A tryptophan on one strand of the target, a MaoC-like domain-containing protein, is the landmark of this binding site. An 81-residue minibinder pairs with that strand and spreads across the neighbouring helices. All structures and binding outcomes described here are computer predictions, not measurements.

The target sequence is: MTHAFDTLKTGQQIDGTPFSPTRESIREFCEASLDFNPLHLDDNYMQGNFGKTHFGGIIMHGMNNFGVISKMLTDWLYPQGGVQRRLETRWKAPVKPGDTITPRATVTATRKTEKSRWATLDVQVTNQRGETVATGEAMVEFPA

The starting binder sequence is: MLALLVGRNDRYFQVVPAPQLGPDTYIVTEFDDDFRLLERSRLERDEVEARPDDLALLIRSRVRMERDDDGDVTVTVELED

Predicted starting complex, target first:
Amino acid sequence: MTHAFDTLKTGQQIDGTPFSPTRESIREFCEASLDFNPLHLDDNYMQGNFGKTHFGGIIMHGMNNFGVISKMLTDWLYPQGGVQRRLETRWKAPVKPGDTITPRATVTATRKTEKSRWATLDVQVTNQRGETVATGEAMVEFPA
Amino acid sequence: MLALLVGRNDRYFQVVPAPQLGPDTYIVTEFDDDFRLLERSRLERDEVEARPDDLALLIRSRVRMERDDDGDVTVTVELED
Repeated sequence: MTHAFDTLKTGQQIDGTPFSPTRESIREFCEASLDFNPLHLDDNYMQGNFGKTHFGGIIMHGMNNFGVISKMLTDWLYPQGGVQRRLETRWKAPVKPGDTITPRATVTATRKTEKSRWATLDVQVTNQRGETVATGEAMVEFPA
Repeated sequence: MLALLVGRNDRYFQVVPAPQLGPDTYIVTEFDDDFRLLERSRLERDEVEARPDDLALLIRSRVRMERDDDGDVTVTVELED
């Protein structure tokens, strides 16, 4: 009878829509988030002002990547009445204009009790070169 | 608190606290699937909470940012309740 949770399996994979940031989308994210750090706006700053770090240009906000991950999860959960209860992310590499990142989640555990229907998932975000740019863990809850 | 995003019907929505604009004030931004800006609004907490259940959860979350053993930044967002 219960639809989505009862069909959920450890090892099940959720694929998110790839996202390709542009200089314009990064600028718009600055305006939306009120985060105008030169890391995201000023190529020259990214060449000379970091000393040992070699970015070579502006980078996307980590929280934009969080949003890409969260959208994957919530697009999957919302039609099923599910809720993202916790998302932990770890930034592994910068994302630059022109990169394409793809989020993916894998169910690692499920638990059903009288009051709880929850699952945990591992999250990974990779770029077009196969590099991991972010990892994470999510905990989600389904209706009883 | 850091900006949080959720997906709803081919859209991203972001809710960001904006205390510089007033107490209990938020900027709510709607993006399309390509993260292109569609609309940006200034709302107070009660206006965010009055929306369908989509967005109220974003203002009830706790955000923690830490540096791990390898020096990587970890962000944890957990729904309060």

The tryptophan is target W91. Binder V73, V75, V77 and L79 form backbone hydrogen bonds with target W91, T89, L87 and R85, respectively, while other binder strands and loops meet target residues in the stretches from F19 to L34 and M63 to Y78. Each variant carries swaps in the parent sequence, meaning the best binder so far.

The first variant changes L to F at position 5, where the leucine in the binder's first strand rests against target F29 and G67 and makes a backbone hydrogen bond to S70. The swap is predicted to improve binding and is kept. The phenylalanine only grazes target T74, but binder R8 and Y12 gain hydrogen bonds to target Y78 and D75, and binder F31 reaches target F29. The benefit may come from a resettling of the surrounding interface.

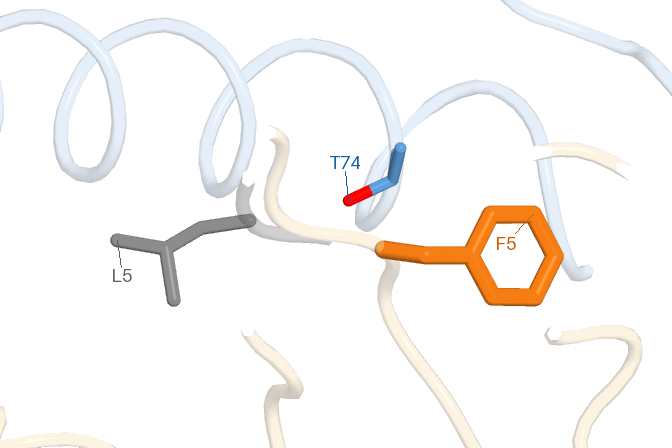
L to F at position 5 near target T74, with the old binder laid onto the new pose, the old side chain gray, the new one orange and the target blue. Throughout, dashed lines are the polar contacts of just the one model drawn; the text goes by what most predictions agree on, which may be fewer bonds.

Next comes V to T at position 16, a second-strand site with no stable target contact. This is predicted to be harmless but no improvement, so valine stays. Threonine, similar in size, just brushes target S33 and probably alters little.

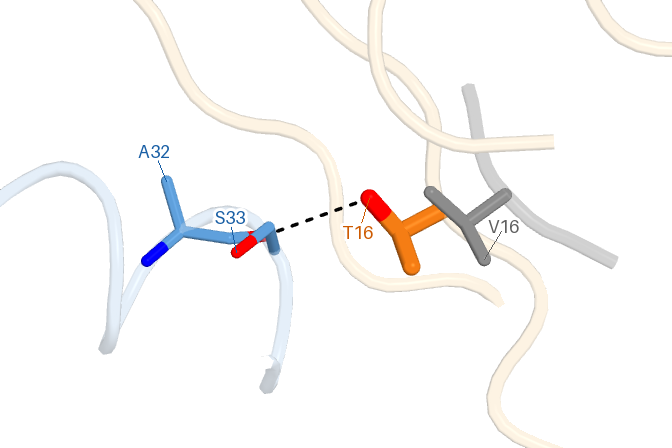
V to T at position 16, beside target A32 and S33.

Another variant combines F to Y at position 35 with D to L at position 81. The phenylalanine, on a loop, nestles among target F19, G67, V68 and K71, and the terminal aspartate lightly touches target R85. Binding is predicted to weaken, and neither swap is kept. Leucine leans on target R85, but tyrosine retains only target F19, suggesting that its hydroxyl fits poorly in this largely nonpolar pocket.

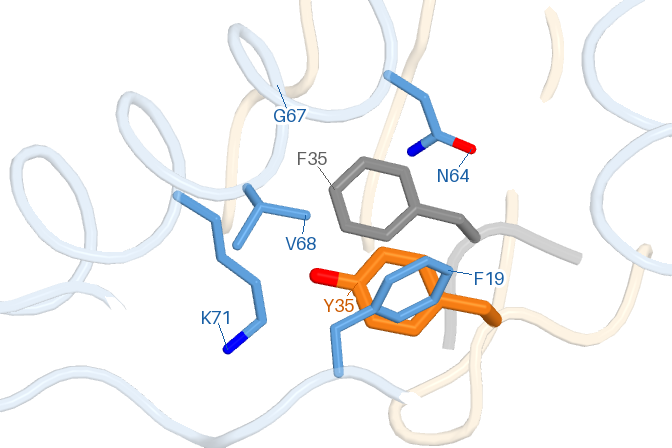
F to Y at position 35, among target F19, N64, G67, V68 and K71.

L to V at position 4 comes with D to R at position 33. The first-strand leucine contacts target G67, and the loop aspartate skims target K71. The pair is predicted to be harmful and is dropped. Valine has no lasting contact, arginine merely grazes target F19, and binder Y12 loses its hydrogen bond to target D75. Either the shorter side chain or the charge reversal near a lysine could be responsible.

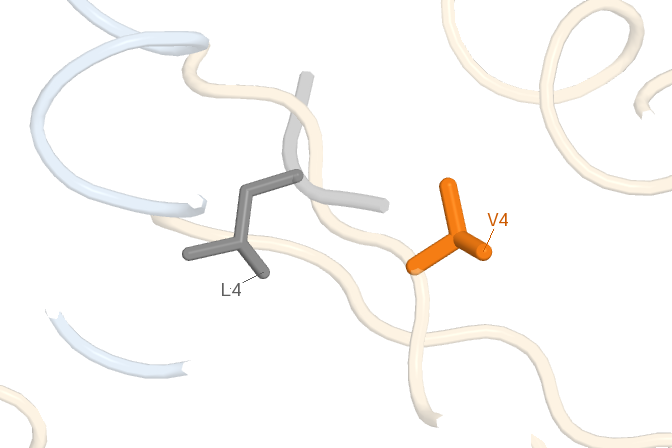
L to V at position 4, with the old binder laid onto the new pose and no target residue close enough to draw.

F to R at position 31 and R to V at position 40 alter the third and fourth strands. The phenylalanine covers target F29 and A32, while the arginine lies against target E31 and hydrogen-bonds to its backbone. Predicted binding is about unchanged, and the parent sequence stands. The new side chains make only glancing contacts, and binder R36 loses its salt bridges, although binder L4 gains target F66. The contacts do not explain why these losses cost so little.

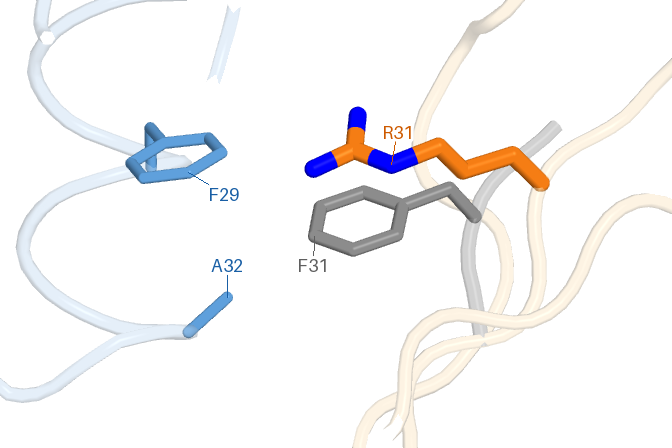
F to R at position 31, beside target F29 and A32.

R to E at position 42, in the fourth strand, accompanies D to E at position 54, in a loop. Neither original residue has a persistent target contact. Together the swaps are predicted to strengthen binding, and both enter the parent sequence. Binder E42 still makes no steady contact, and E54 only just reaches target Y78. The more negative charge might matter, but the contacts offer no clear explanation.

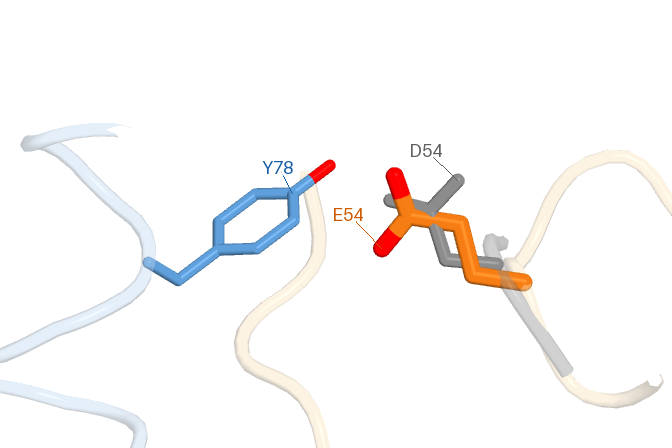
D to E at position 54, near target Y78.

The next variant changes E to I at position 54 and D to N at position 81. The glutamate brushes target Y78, and the aspartate now forms a salt bridge with target R85. The combination is predicted to impair binding severely and is rejected. No reliable bound arrangement emerges. Neutral asparagine cannot form a salt bridge, and isoleucine may suit the loop poorly, but their effects cannot be separated.

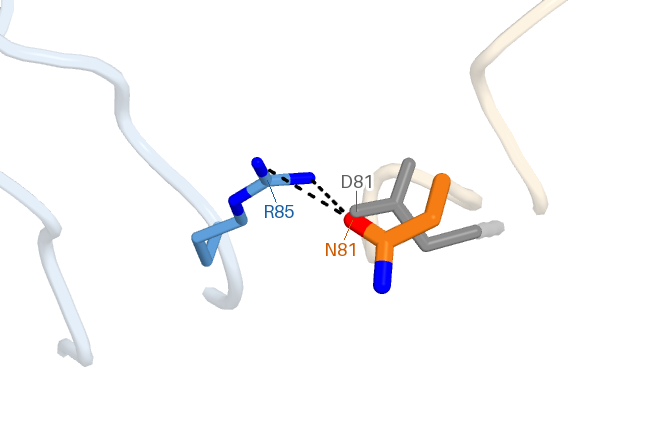
D to N at position 81, near target R85.

L to M at position 2 is paired with F to V at position 35. The leucine, near the binder's amino terminus, grazes target M63, while the phenylalanine occupies its pocket beside target F19. These swaps are predicted to weaken binding and are set aside. Methionine settles against target M63, but valine loses target G67, V68 and K71, probably because it is too short to span the pocket.

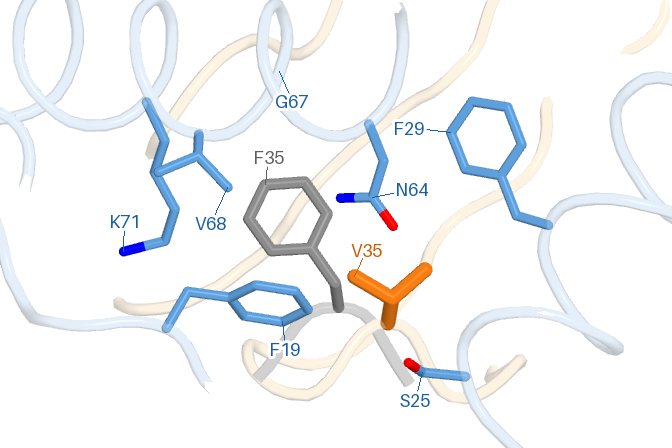
F to V at position 35, with target F19, G67, V68 and K71 among its neighbours.

F to L at position 5 restores the starting residue, alongside T to D at position 29 in the third strand. The phenylalanine skims target T74, and the threonine sits on target A32. This variant is predicted to be very harmful and is discarded. Leucine regains target F29 and G67, but binder Y12 parts from target D75. The reversal plausibly undoes the earlier gain, and aspartate may add a penalty by holding a charge against nonpolar target A32.

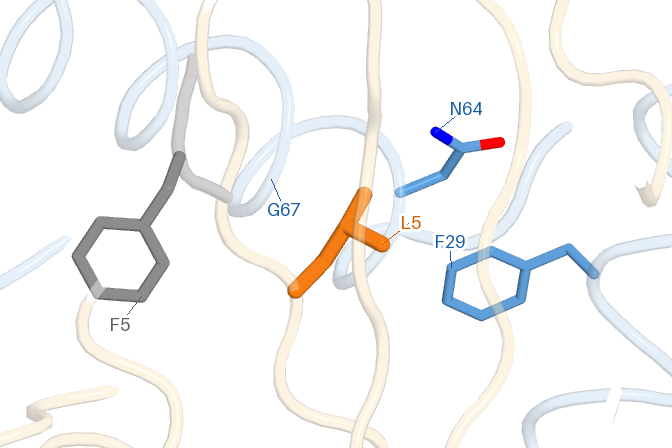
F to L at position 5 near target F29, N64 and G67, with the old binder laid onto the new pose.

Q to E at position 20 changes a loop residue in light contact with target L34. The swap is predicted to impair binding, so glutamine stays. Glutamate makes the same faint contact. Since the shapes are nearly identical, charge is the likelier cause, perhaps because this part of the target is already acidic.

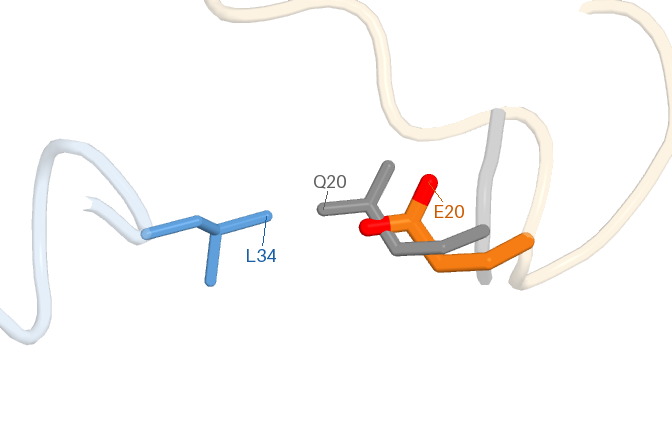
Q to E at position 20, beside target L34.

F to R at position 35 is combined with E to L at position 54. The phenylalanine lies against target F19, G67, V68 and K71, and the glutamate skims target Y78. Predicted binding falls sharply, and both swaps are left behind. The binder cannot be placed with confidence, so its new contacts are unknown. A positive charge would probably suit a nonpolar pocket edged by lysine poorly, though losing the glutamate may also contribute.

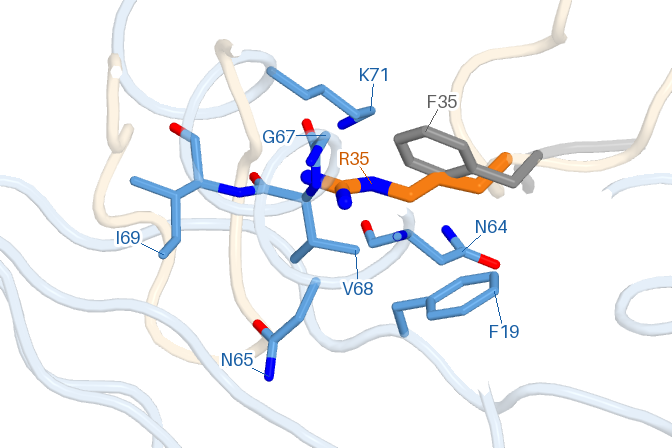
F to R at position 35 among target F19, G67, V68 and K71, with the variant laid onto the earlier design's pose.

V to W at position 16 is tested with R to N at position 36. The valine now rests on target S33, and the loop arginine forms salt bridges with target E24 and E28. A large loss of binding is predicted, and the parent sequence is retained. Tryptophan reaches target F29, S33 and M63, whereas asparagine scarcely meets target E28. The lost charge pairing may outweigh the added contact, or the bulky ring may itself fit badly.

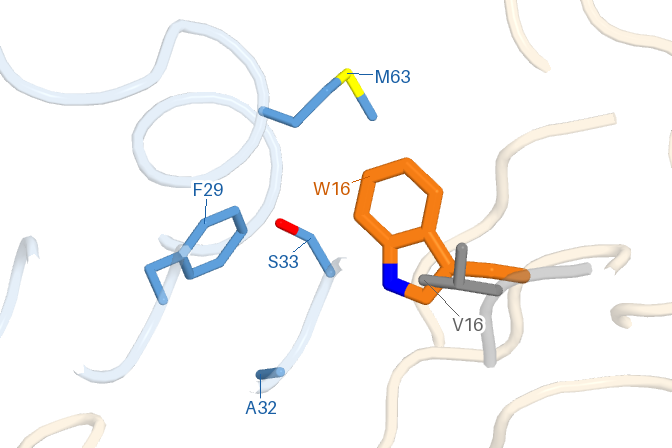
V to W at position 16, among target F29, A32, S33 and M63.

F to G at position 35 and L to P at position 37 fall in the same loop. The phenylalanine fills its pocket, and the leucine contacts target E28, also through a backbone hydrogen bond. The pair is predicted to weaken binding greatly and is not kept. Glycine hardly touches target F19. Proline stays against target E28 without the hydrogen bond, and binder R36 loses its salt bridge to that residue. Removing both the ring and a backbone NH probably loosens the loop's hold.

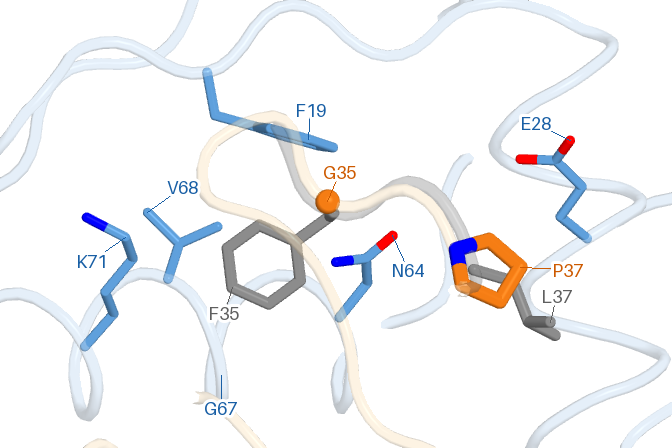
F to G at position 35 and L to P at position 37, near target F19, E28, G67, V68 and K71.

F to L at position 31 replaces the ring that covers target F29 and A32. The swap is predicted to be harmful, and phenylalanine remains. Leucine only brushes target A32, and binder L37 loses its hydrogen bond to target E28. Lost aromatic contact may be the cause, although arginine here was tolerated alongside valine at position 40, so the ring is not needed in every setting.

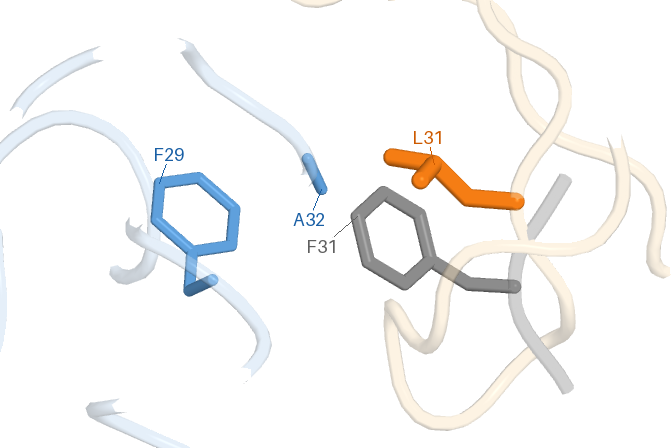
F to L at position 31, beside target F29 and A32.

N to G at position 9 comes with Q to L at position 14. The loop asparagine has no lasting target contact, while the second-strand glutamine leans on target F29. The pair is predicted to be helpful and joins the parent sequence. Leucine spans target F29, A32 and S33, and glycine lightly touches target D75 and Y78. Broader nonpolar contact, a more pliable loop or both could account for the gain.

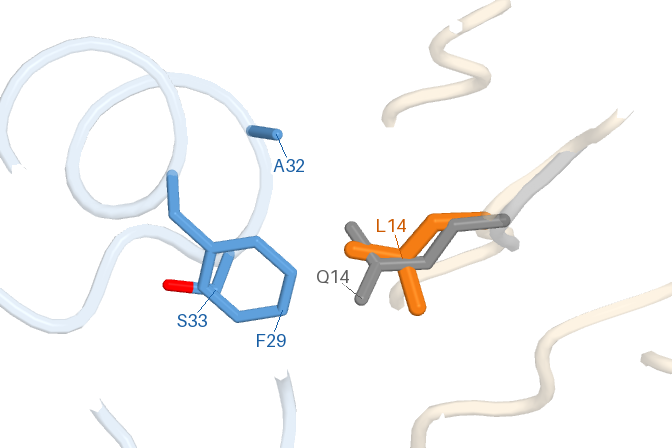
Q to L at position 14, against target F29, A32 and S33.

L to P at position 2 alters a loop residue that now has no consistent contact with the target. The swap is predicted to be neutral and is not adopted. Proline meets target M63 and binder L4, V6 and V75 gain contacts, but binder F5 leaves target G67, S70 and K71. The gains and losses may cancel.

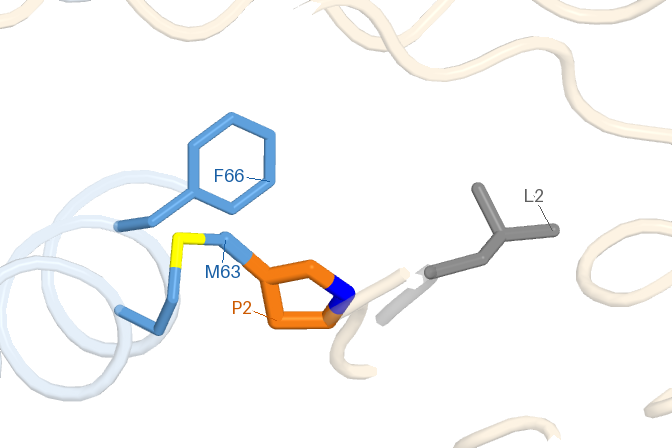
L to P at position 2 near target M63 and F66, with the old binder laid onto the new pose.

The best design carries F5, G9, L14, E42 and E54. It is predicted to bind far better than the starting binder, with a confidently modelled interface.

Its sequence is: MLALFVGRGDRYFLVVPAPQLGPDTYIVTEFDDDFRLLERSELERDEVEARPDELALLIRSRVRMERDDDGDVTVTVELED

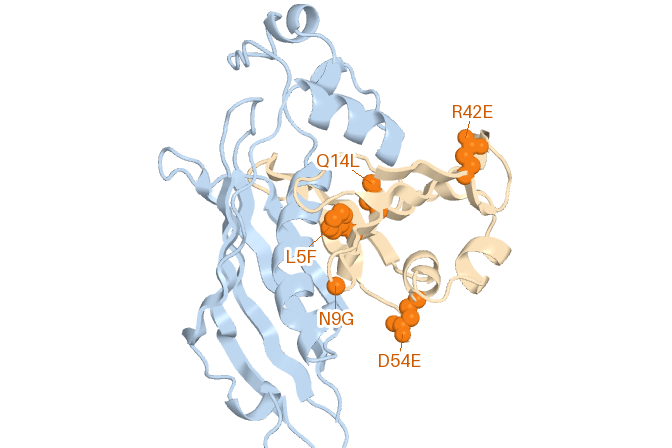
The whole final complex, with the target pale blue, the binder pale orange and the side chains that differ from the start shown as orange spheres.

The predictions favour a binder that pairs a strand with the target from R85 to W91 and covers the adjacent helices. That binder strand, whose central residues no variant alters, sets valines against target W91 and F66, flanked by aspartates that meet target R85, R90 and K92. Over the helices, the preferred binder has phenylalanines at positions 5 and 31, leucine at 14 beside target F29 (tested only with glycine at 9), and tyrosine at 12 bonded to target D75. Its loop supplies phenylalanine at 35 for the pocket by target F19, then arginine at 36 and a backbone hydrogen bond at 37 for target E28. Glutamates at binder positions 42 and 54 are favoured as a pair.

The predictions argue against replacing binder F35 with a smaller, more polar or charged residue, removing the charge at 36, 54 or 81, and placing an acid at 20 or 29. Apart from position 20, these cautions rest on paired swaps, so each residue's share remains uncertain.